# Recognizing the strands of a DUF1653 domain with a nanobody

A protein surface built mainly of β-strands poses a double problem. Its nonpolar side chains call for a complementary shape, while its exposed backbone groups need hydrogen-bond partners once water is displaced. The target here, a DUF1653 domain-containing protein, offers such a surface to a nanobody. All structures and binding effects described are predicted by computation, and none is measured at the bench.

Target sequence: MDVKLGKYCHFKGAEYEVIGVAKHSETQEELVIYKALHDSALWARPKTMFLEKVTKDGKTFPRFEYISS

Starting nanobody: QVQLQESGGGLVQAGGSLRLSCAASGRTSSILLMGWFRQAPGKEREFVATIFWESGDTYYTDSVKGRFTISRDNAKNTVYLQMNSLKPDDTAVYYCAAFQIKVEGGEPVQAKQYWGQGTQVTVSS

Backbone model:
Amino acid sequence: MDVKLGKYCHFKGAEYEVIGVAKHSETQEELVIYKALHDSALWARPKTMFLEKVTKDGKTFPRFEYISS
Amino acid sequence: QVQLQESGGGLVQAGGSLRLSCAASGRTSSILLMGWFRQAPGKEREFVATIFWESGDTYYTDSVKGRFTISRDNAKNTVYLQMNSLKPDDTAVYYCAAFQIKVEGGEPVQAKQYWGQGTQVTVSS
């Protein structure tokens, strides 16, 4: 599954910007590289965890929801 | 430890071009990506562009798309920012950044970040 680059909303409301996906050279795991909006710190998380769904009150929704490019 | 040295800043008229360079030295073998940020007077440092070291994939902030191009020379451990069609709003100190990541058990990991000292770009109208 492809991760679209651009702005996302975390299910708790904060906005992030995905700037790319990298492959870890040792594990071959794909890592989503992202930052909080207006922040220079970069974070990485496994692609599968970035794409996870969250269940709350019987509803299932994405942990990170794509907003725009 | 990674050291970054920027060059290529200066004064240029609106519509003009500049090419920034950033040479990386030290323990560069684990750099995941490099990029450029900028900070105008009285504003927060903002993202400009990145390039992924292995894939060459790039990403740009909206305000520079189509005008700026980031590129790399792996043999020289150097990234470049070609800035065309410059506008007064591009006036800022431009910082080169390098990012290293070590994977730790599935938790989100903040990249280890290295910064250059910055190079001034001034665009006069």
């Amino acid at each position: 599954m492809d991760v679209k680059l651009g702005k996302y909303c975390h299910f708790k409301g904060a906005e992030y910007e995905v700037i790319g996906v990298a492959k870890h050279s040792e594990t071959q795991e794909e890592l989503v590289i992202y930052k909080a909006l207006h922040d220079s710190a970069l974070w990485a998380r496994p692609k599968t965890m970035f794409l996870e769904k969250v269940t709350k009150d019987g509803k299932t929704f994405p942990r990170f929801e794509y907003i725009s490019s | 430890q990674v050291q970054l040295q920027e060059s290529g800043g200066g004064l240029v008229q609106a519509g003009g071009s500049l090419r920034l360079s950033c040479a990386a030295s030290g323990r560069t073998s684990s750099i995941l990506l490099m990029g450029w940020f900028r900070q105008a007077p009285g504003k927060e440092r903002e993202f400009v562009a990145t390039i992924f070291w292995e894939s060459g994939d790039t990403y740009y902030t909206d305000s520079v798309k189509g005008r700026f191009t980031i590129s790399r020379d792996n043999a020289k451990n150097t990234v470049y920012l070609q800035m065309n069609s410059l506008k007064p709003d591009d006036t800022a100190v431009y910082y080169c950044a390098a990012f290293q990541i070590k994977v730790e058990g599935g938790e989100p990991v903040q990249a280890k970040q290295y910064w250059g000292q910055g190079t001034q770009v001034t665009v006069s109208s």

Residues are numbered sequentially along each chain, without an antibody numbering scheme. At the start, the binder's CDR1 and CDR2 cover target I19, G20, A22 and I33, while its CDR3 runs beside target L42 to R45. Each variant alters the template, meaning the best design so far.

## 1. L33F + F52Q + E107F

This variant performs about as well as the template in silico. The pose shifts. In CDR1, binder residue 33 leaves target L42 for G20, V21, A22 and I33, much of the patch that binder F52 had covered. In CDR2, Q52 touches target A22 and hydrogen-bonds to the K23 backbone. In CDR3, F107 reaches target L31, R45, P46 and M49, but binder Y59 loses its hold on target E17. Gains and losses appear to cancel, and the template stays.

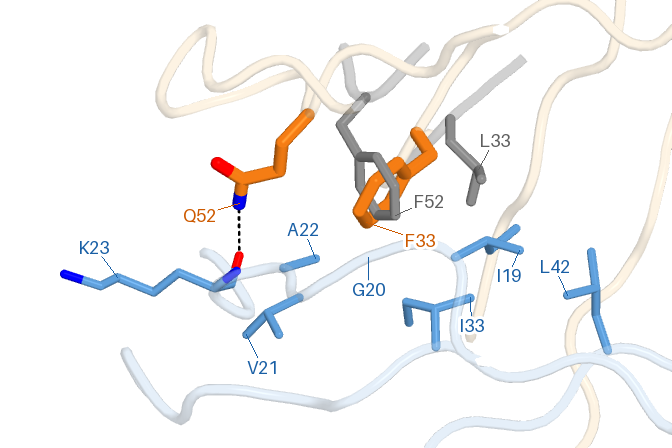
F52Q and L33F near target I19 to K23, I33 and L42, with old side chains gray, new ones orange and target residues blue. Throughout, dashed lines are the polar contacts of just the one model drawn; the text follows the consensus of the predictions, so the two can differ.

## 2. F52N

The calculation strongly disfavors F52N. The binder's phenyl ring had covered target I19, G20, A22 and I33, and with asparagine no reliable pose emerges. Glycine and alanine leave room for a broad ring, which a short polar amide probably cannot replace.

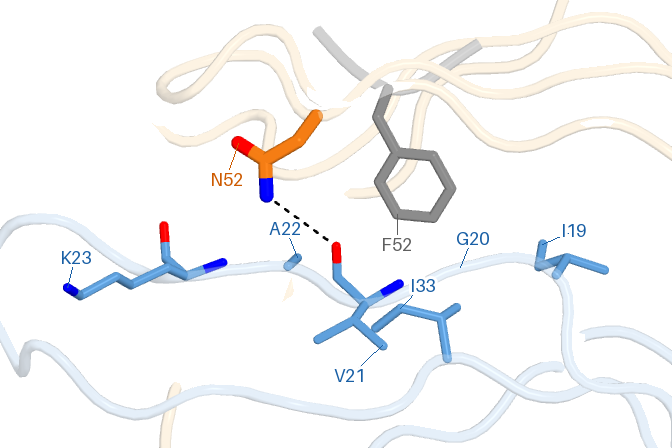
F52N beside target I19, G20, A22 and I33.

## 3. I101D

I101D underperforms in silico. This CDR3 position trades its contact with target A44 for one with H24, and binder L33 and A111 stop packing against target L42. Placing a carboxylate among largely nonpolar neighbors may cost more in lost hydration than the new contact repays.

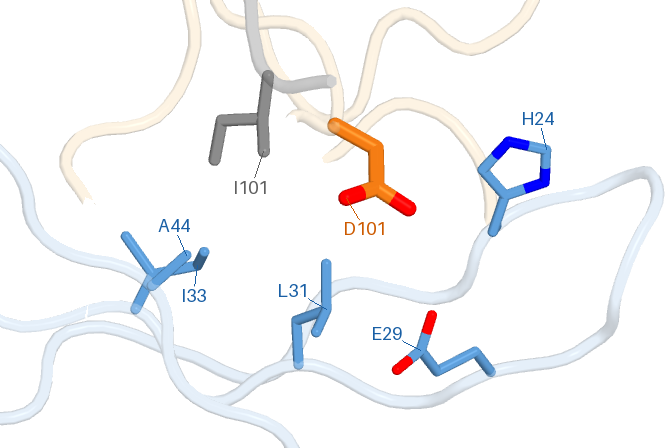
I101D with target H24, L31 and A44.

## 4. L32I + T50E + G106N

Together these changes are predicted to be very damaging, and the complex has no dependable model. In the template, binder L32 rests on target A22 and I33, T50 grazes target I19, and G106 brushes target P46 and M49. Altered branching, a charge beside I19 or a stiffer CDR3 could each be responsible.

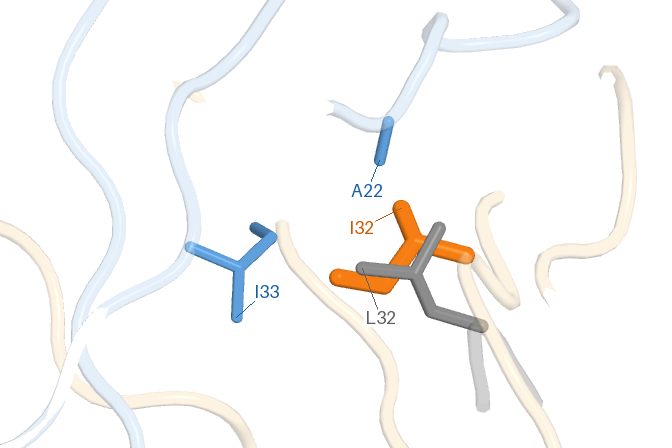
L32I near target A22 and I33.

## 5. Y59F + V109R + Q110W

This combination is computed to be highly unfavorable and cannot be placed with confidence. Y59F removes the CDR2 hydroxyl that hydrogen-bonds to target E17. The other changes add bulk to CDR3, where binder V109 pairs with the backbone of target A44 and Q110 lies against target W43. Their separate costs are unknown.

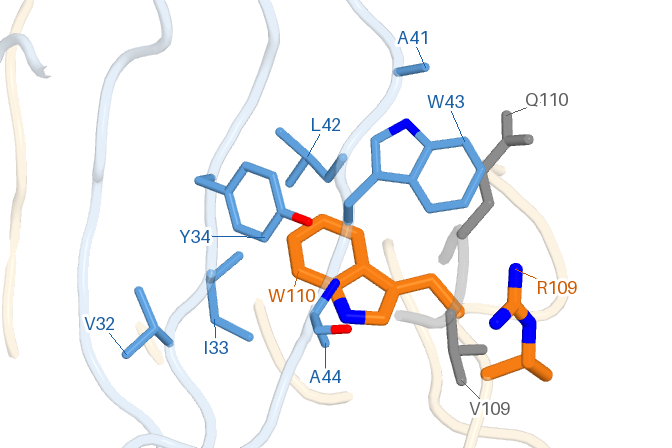
Q110W and V109R laid onto the earlier pose, near target L42, W43 and A44.

## 6. F52Q

On its own, F52Q is disfavored by the calculation. The ring over target I19, G20, A22 and I33 is gone, and the pose becomes uncertain. Variant 1 tolerates the same glutamine, plausibly because its F33 covers the vacated patch, although its F107 may also compensate.

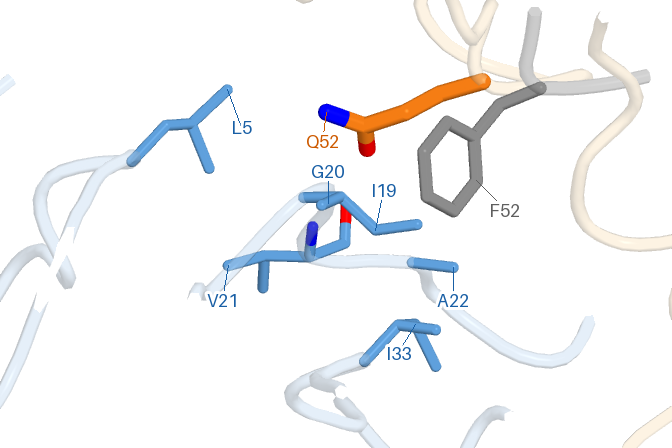
F52Q facing target I19, G20, A22 and I33.

## 7. V109G

V109G underperforms by a wide margin in silico, leaving no trustworthy pose. Binder V109 had met target A44 through a backbone hydrogen bond, which glycine could also form. The likelier loss is conformational: a β-branched residue favors an extended chain, whereas glycine loosens it.

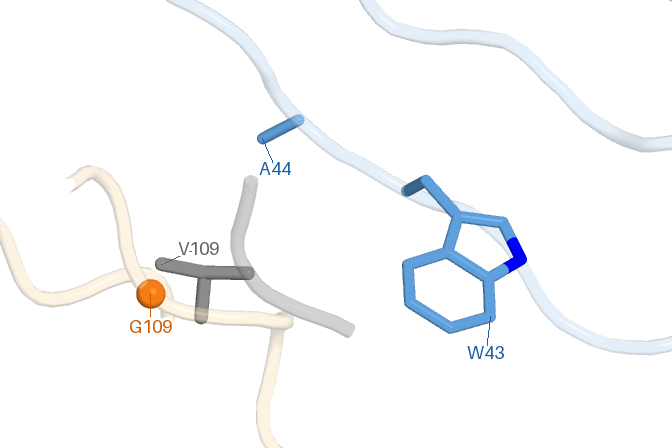
V109G next to target W43 and A44.

## 8. I101Y

I101Y is predicted to be advantageous and becomes the template. The binder's tyrosine keeps the isoleucine's contact with target A44, adds L31, and hydrogen-bonds through its backbone to H24. A large ring seems to span this surface better. The gain comes even though binder V109 loses its bond to target A44 and P108 leaves target R45.

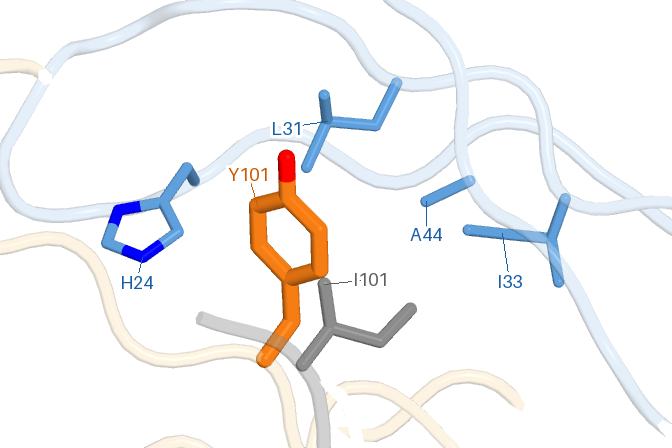
I101Y among target H24, L31, I33 and A44.

## 9. L32T + F52T + F99A

The calculation heavily disfavors this variant and finds no convincing pose. Three nonpolar binder side chains shrink at once: L32 on target A22, F52 on target I19 to A22 and I33, and CDR3's F99 on target I33 and L42 to A44. The result fits the earlier losses at position 52 without isolating any one change.

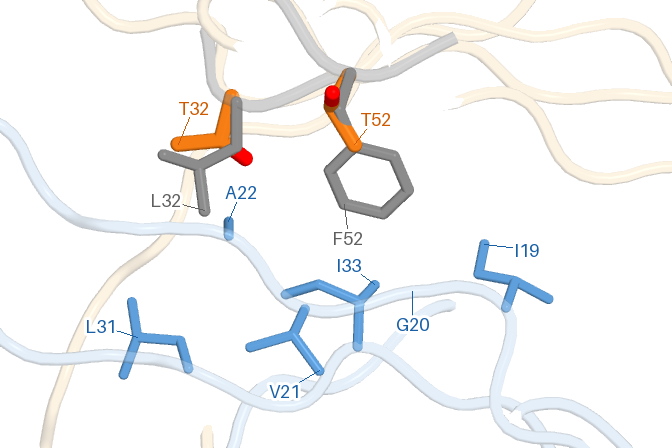
F52T and L32T laid onto the earlier pose, near target I19 to A22 and I33.

## 10. V103S + V109T + Q113G

These CDR3 changes are computed to be unfavorable. The binder adopts a different pose, in which S103 lacks the valine's contacts with target H24 and T27, while T109 finds target M49. Binder Q113 had packed against target A41 and L42 and bonded to the S40 and L42 backbones; glycine retains only a backbone bond to L42. The trimmed side chains may explain the decline, but the rearrangement obscures the cause.

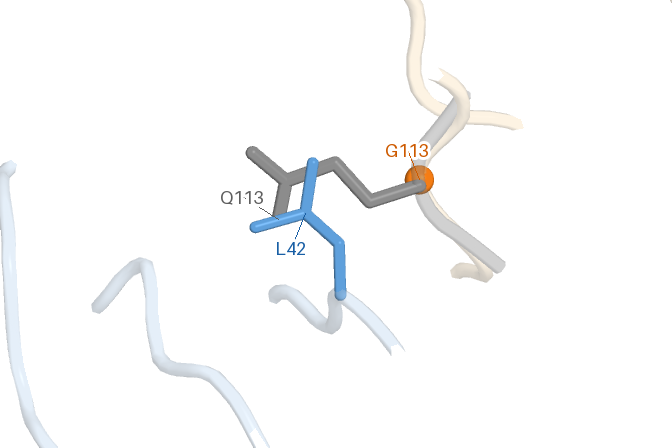
Q113G near target L42, with the old binder laid onto the new pose.

## 11. Y59H

Y59H is predicted to be severely damaging. Binder Y59 covers target L5, E17 and I19 and hydrogen-bonds to E17, whereas histidine touches only I19. The smaller ring apparently lacks the reach to serve both the nonpolar patch and the carboxylate.

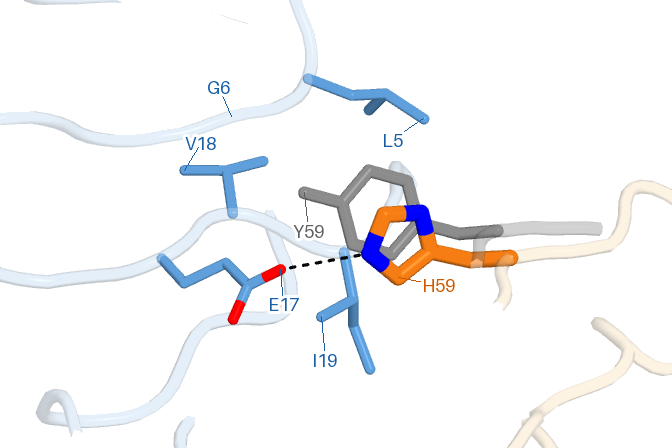
Y59H beside target L5, E17 and I19.

## 12. A111L

A111L outperforms the template in silico and is carried forward. The CDR3 alanine had no lasting contact in that template; leucine packs against target I33 and L42 and pairs with the L42 backbone. Binder V109 also regains its bond to target A44, although F99 withdraws from target W43 and A44. Filling this nonpolar space probably steadies the loop along the target strand.

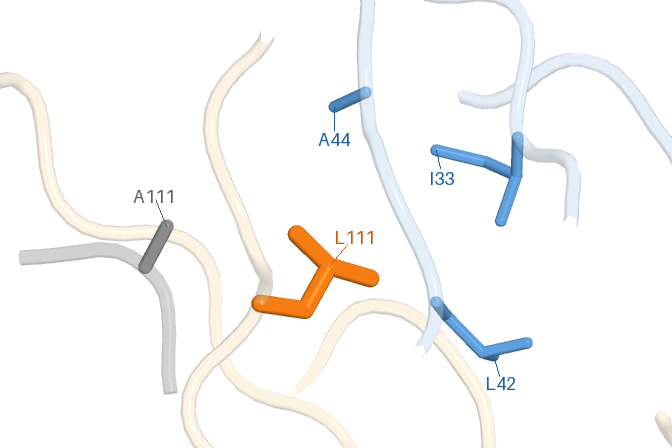
A111L with target I33, L42 and A44.

## 13. K102P + G105T + V109T

The calculation favors this trio, which joins the template. Binder K102 and G105 had no persistent contacts. Now P102 lies against target H24 and L31 and makes a backbone hydrogen bond to H24, while T105 touches H24 and bonds to target E29. Binder T109 preserves the pairing with target A44, and Y101 gives up target L31 and A44. Proline and threonine may help preorganize CDR3, though this variant cannot divide the credit.

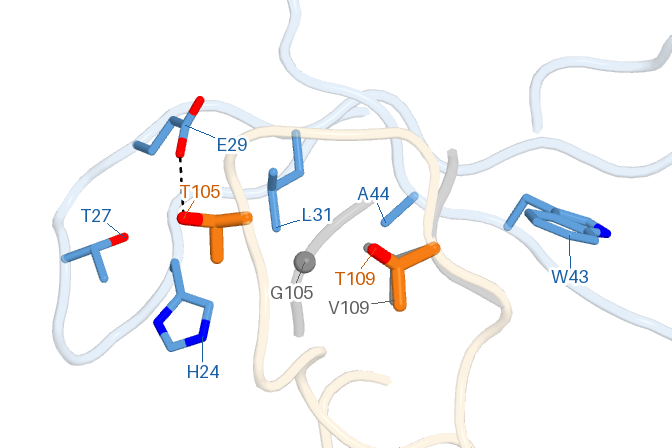
V109T and G105T near target H24, E29, W43 and A44.

## 14. T109V

Restoring valine is computed to be unfavorable, so the threonine stays. Both residues make the backbone bond to target A44, and that contact does not explain the difference. Farther along the loop, binder P102 loses its packing and hydrogen bond with target H24. Threonine thus contributes in this template, perhaps by influencing the shape of CDR3.

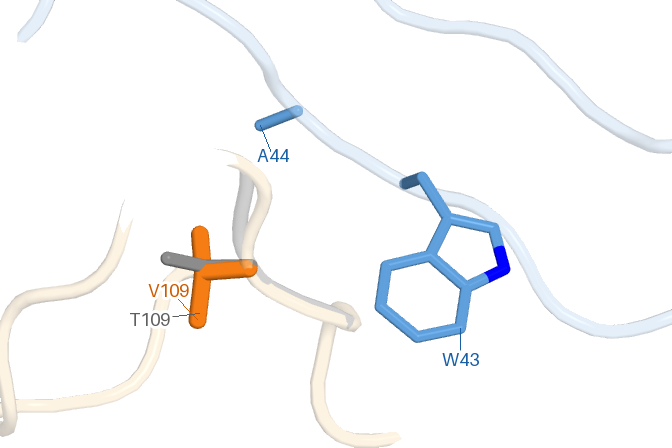
T109V alongside target W43 and A44.

## 15. F99T + Y101P + L111P

This variant falls far below the template in silico. Binder T99 scarcely reaches target L42, which phenylalanine had covered, and P101 keeps target H24 but loses S25. Binder P111 still touches target L42 and W43, yet loses I33 and the backbone bond to L42. Proline has no amide hydrogen to donate, a plausible liability here, but the other changes may share the cost.

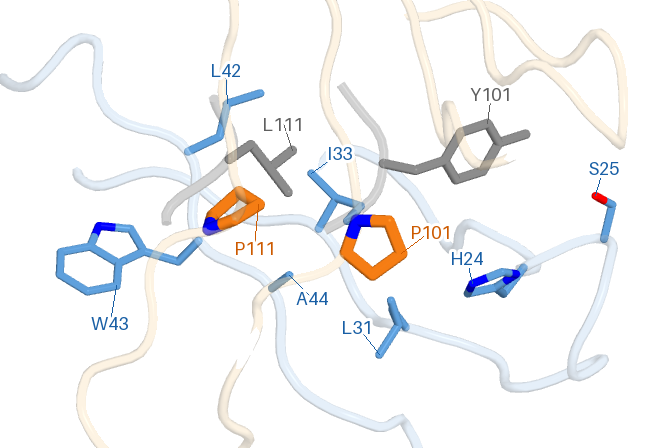
L111P and Y101P near target H24, S25, I33 and L42.

## 16. Y101V + P102K + T105S

The set is predicted to be damaging. Binder V101 only skims target L31, where tyrosine had engaged H24 and S25. Neither K102 nor S105 holds a stable contact, so the hydrogen bonds to target H24 and E29 disappear. Serine retains a hydroxyl, which suggests that the group helps only when the loop positions it.

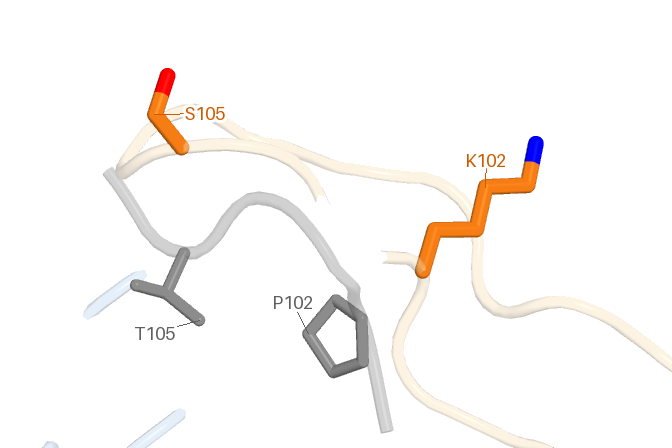
T105S and P102K, with the old binder laid onto the new pose and no target residue close enough to draw.

## 17. Y101F + P102H + T109R

These changes are strongly disfavored by the calculation. Binder F101 packs against target H24 and L31, and R109 keeps the backbone bond to target A44. However, H102 loses the proline's contacts with H24 and L31, and the unchanged T105 detaches from H24 and E29. This suggests that the loop's residues work cooperatively, though no single change can be blamed.

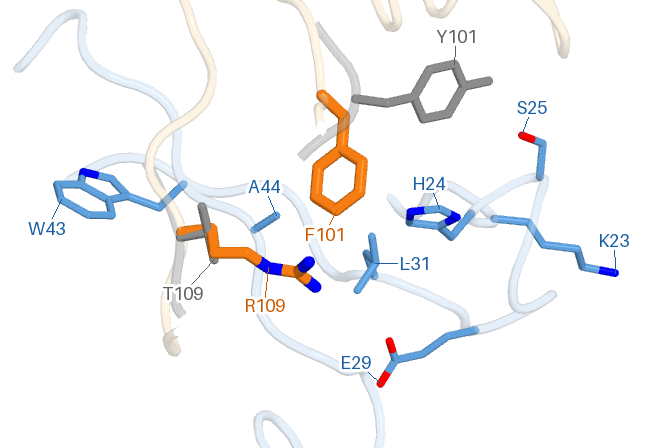
Y101F and T109R near target H24, L31, W43 and A44.

## What the target wants from a binder

The best design is variant 13, which carries I101Y + K102P + G105T + V109T + A111L. It far outperforms the starting nanobody in silico, and its interface is predicted with confidence.

Final nanobody: QVQLQESGGGLVQAGGSLRLSCAASGRTSSILLMGWFRQAPGKEREFVATIFWESGDTYYTDSVKGRFTISRDNAKNTVYLQMNSLKPDDTAVYYCAAFQYPVETGEPTQLKQYWGQGTQVTVSS

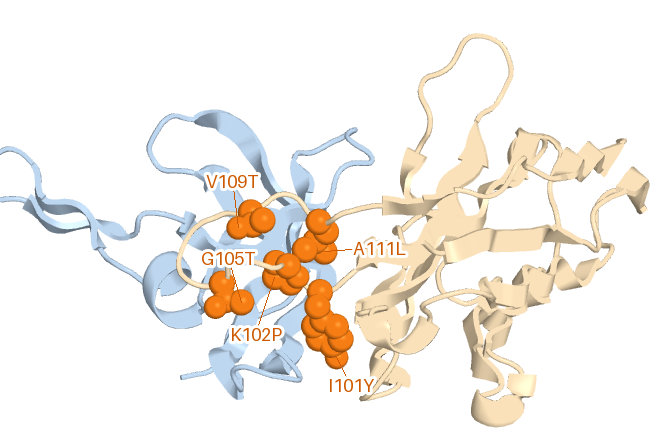
The whole final complex, with the target pale blue, the binder pale orange and the side chains that differ from the start as orange spheres.

In CDR2, the predictions favor two aromatic anchors: F52 over target I19, G20, A22 and I33, and Y59 across target L5 and I19, with its hydroxyl reaching E17. In CDR3, they favor tyrosine at 101 and, as a group, P102 and T105 around target H24, L31 and E29. Further along, they prefer threonine at 109, paired with the backbone of target A44, and leucine at 111, paired with L42 and packed against I33, L42 and W43. Binder L32, L33 and F99 add nonpolar contacts with target I33 and L42, though none is changed alone.

The calculations argue against a polar amide at binder position 52 while its patch is left uncovered, histidine at 59, aspartate at 101 and glycine at 109. Proline at 111, arginine at 109 and replacements for P102 fare poorly too, but only as parts of combinations. Overall, the predictions favor a binder that covers the nonpolar strand surface with large side chains and holds CDR3 in a shape that meets the target's backbone.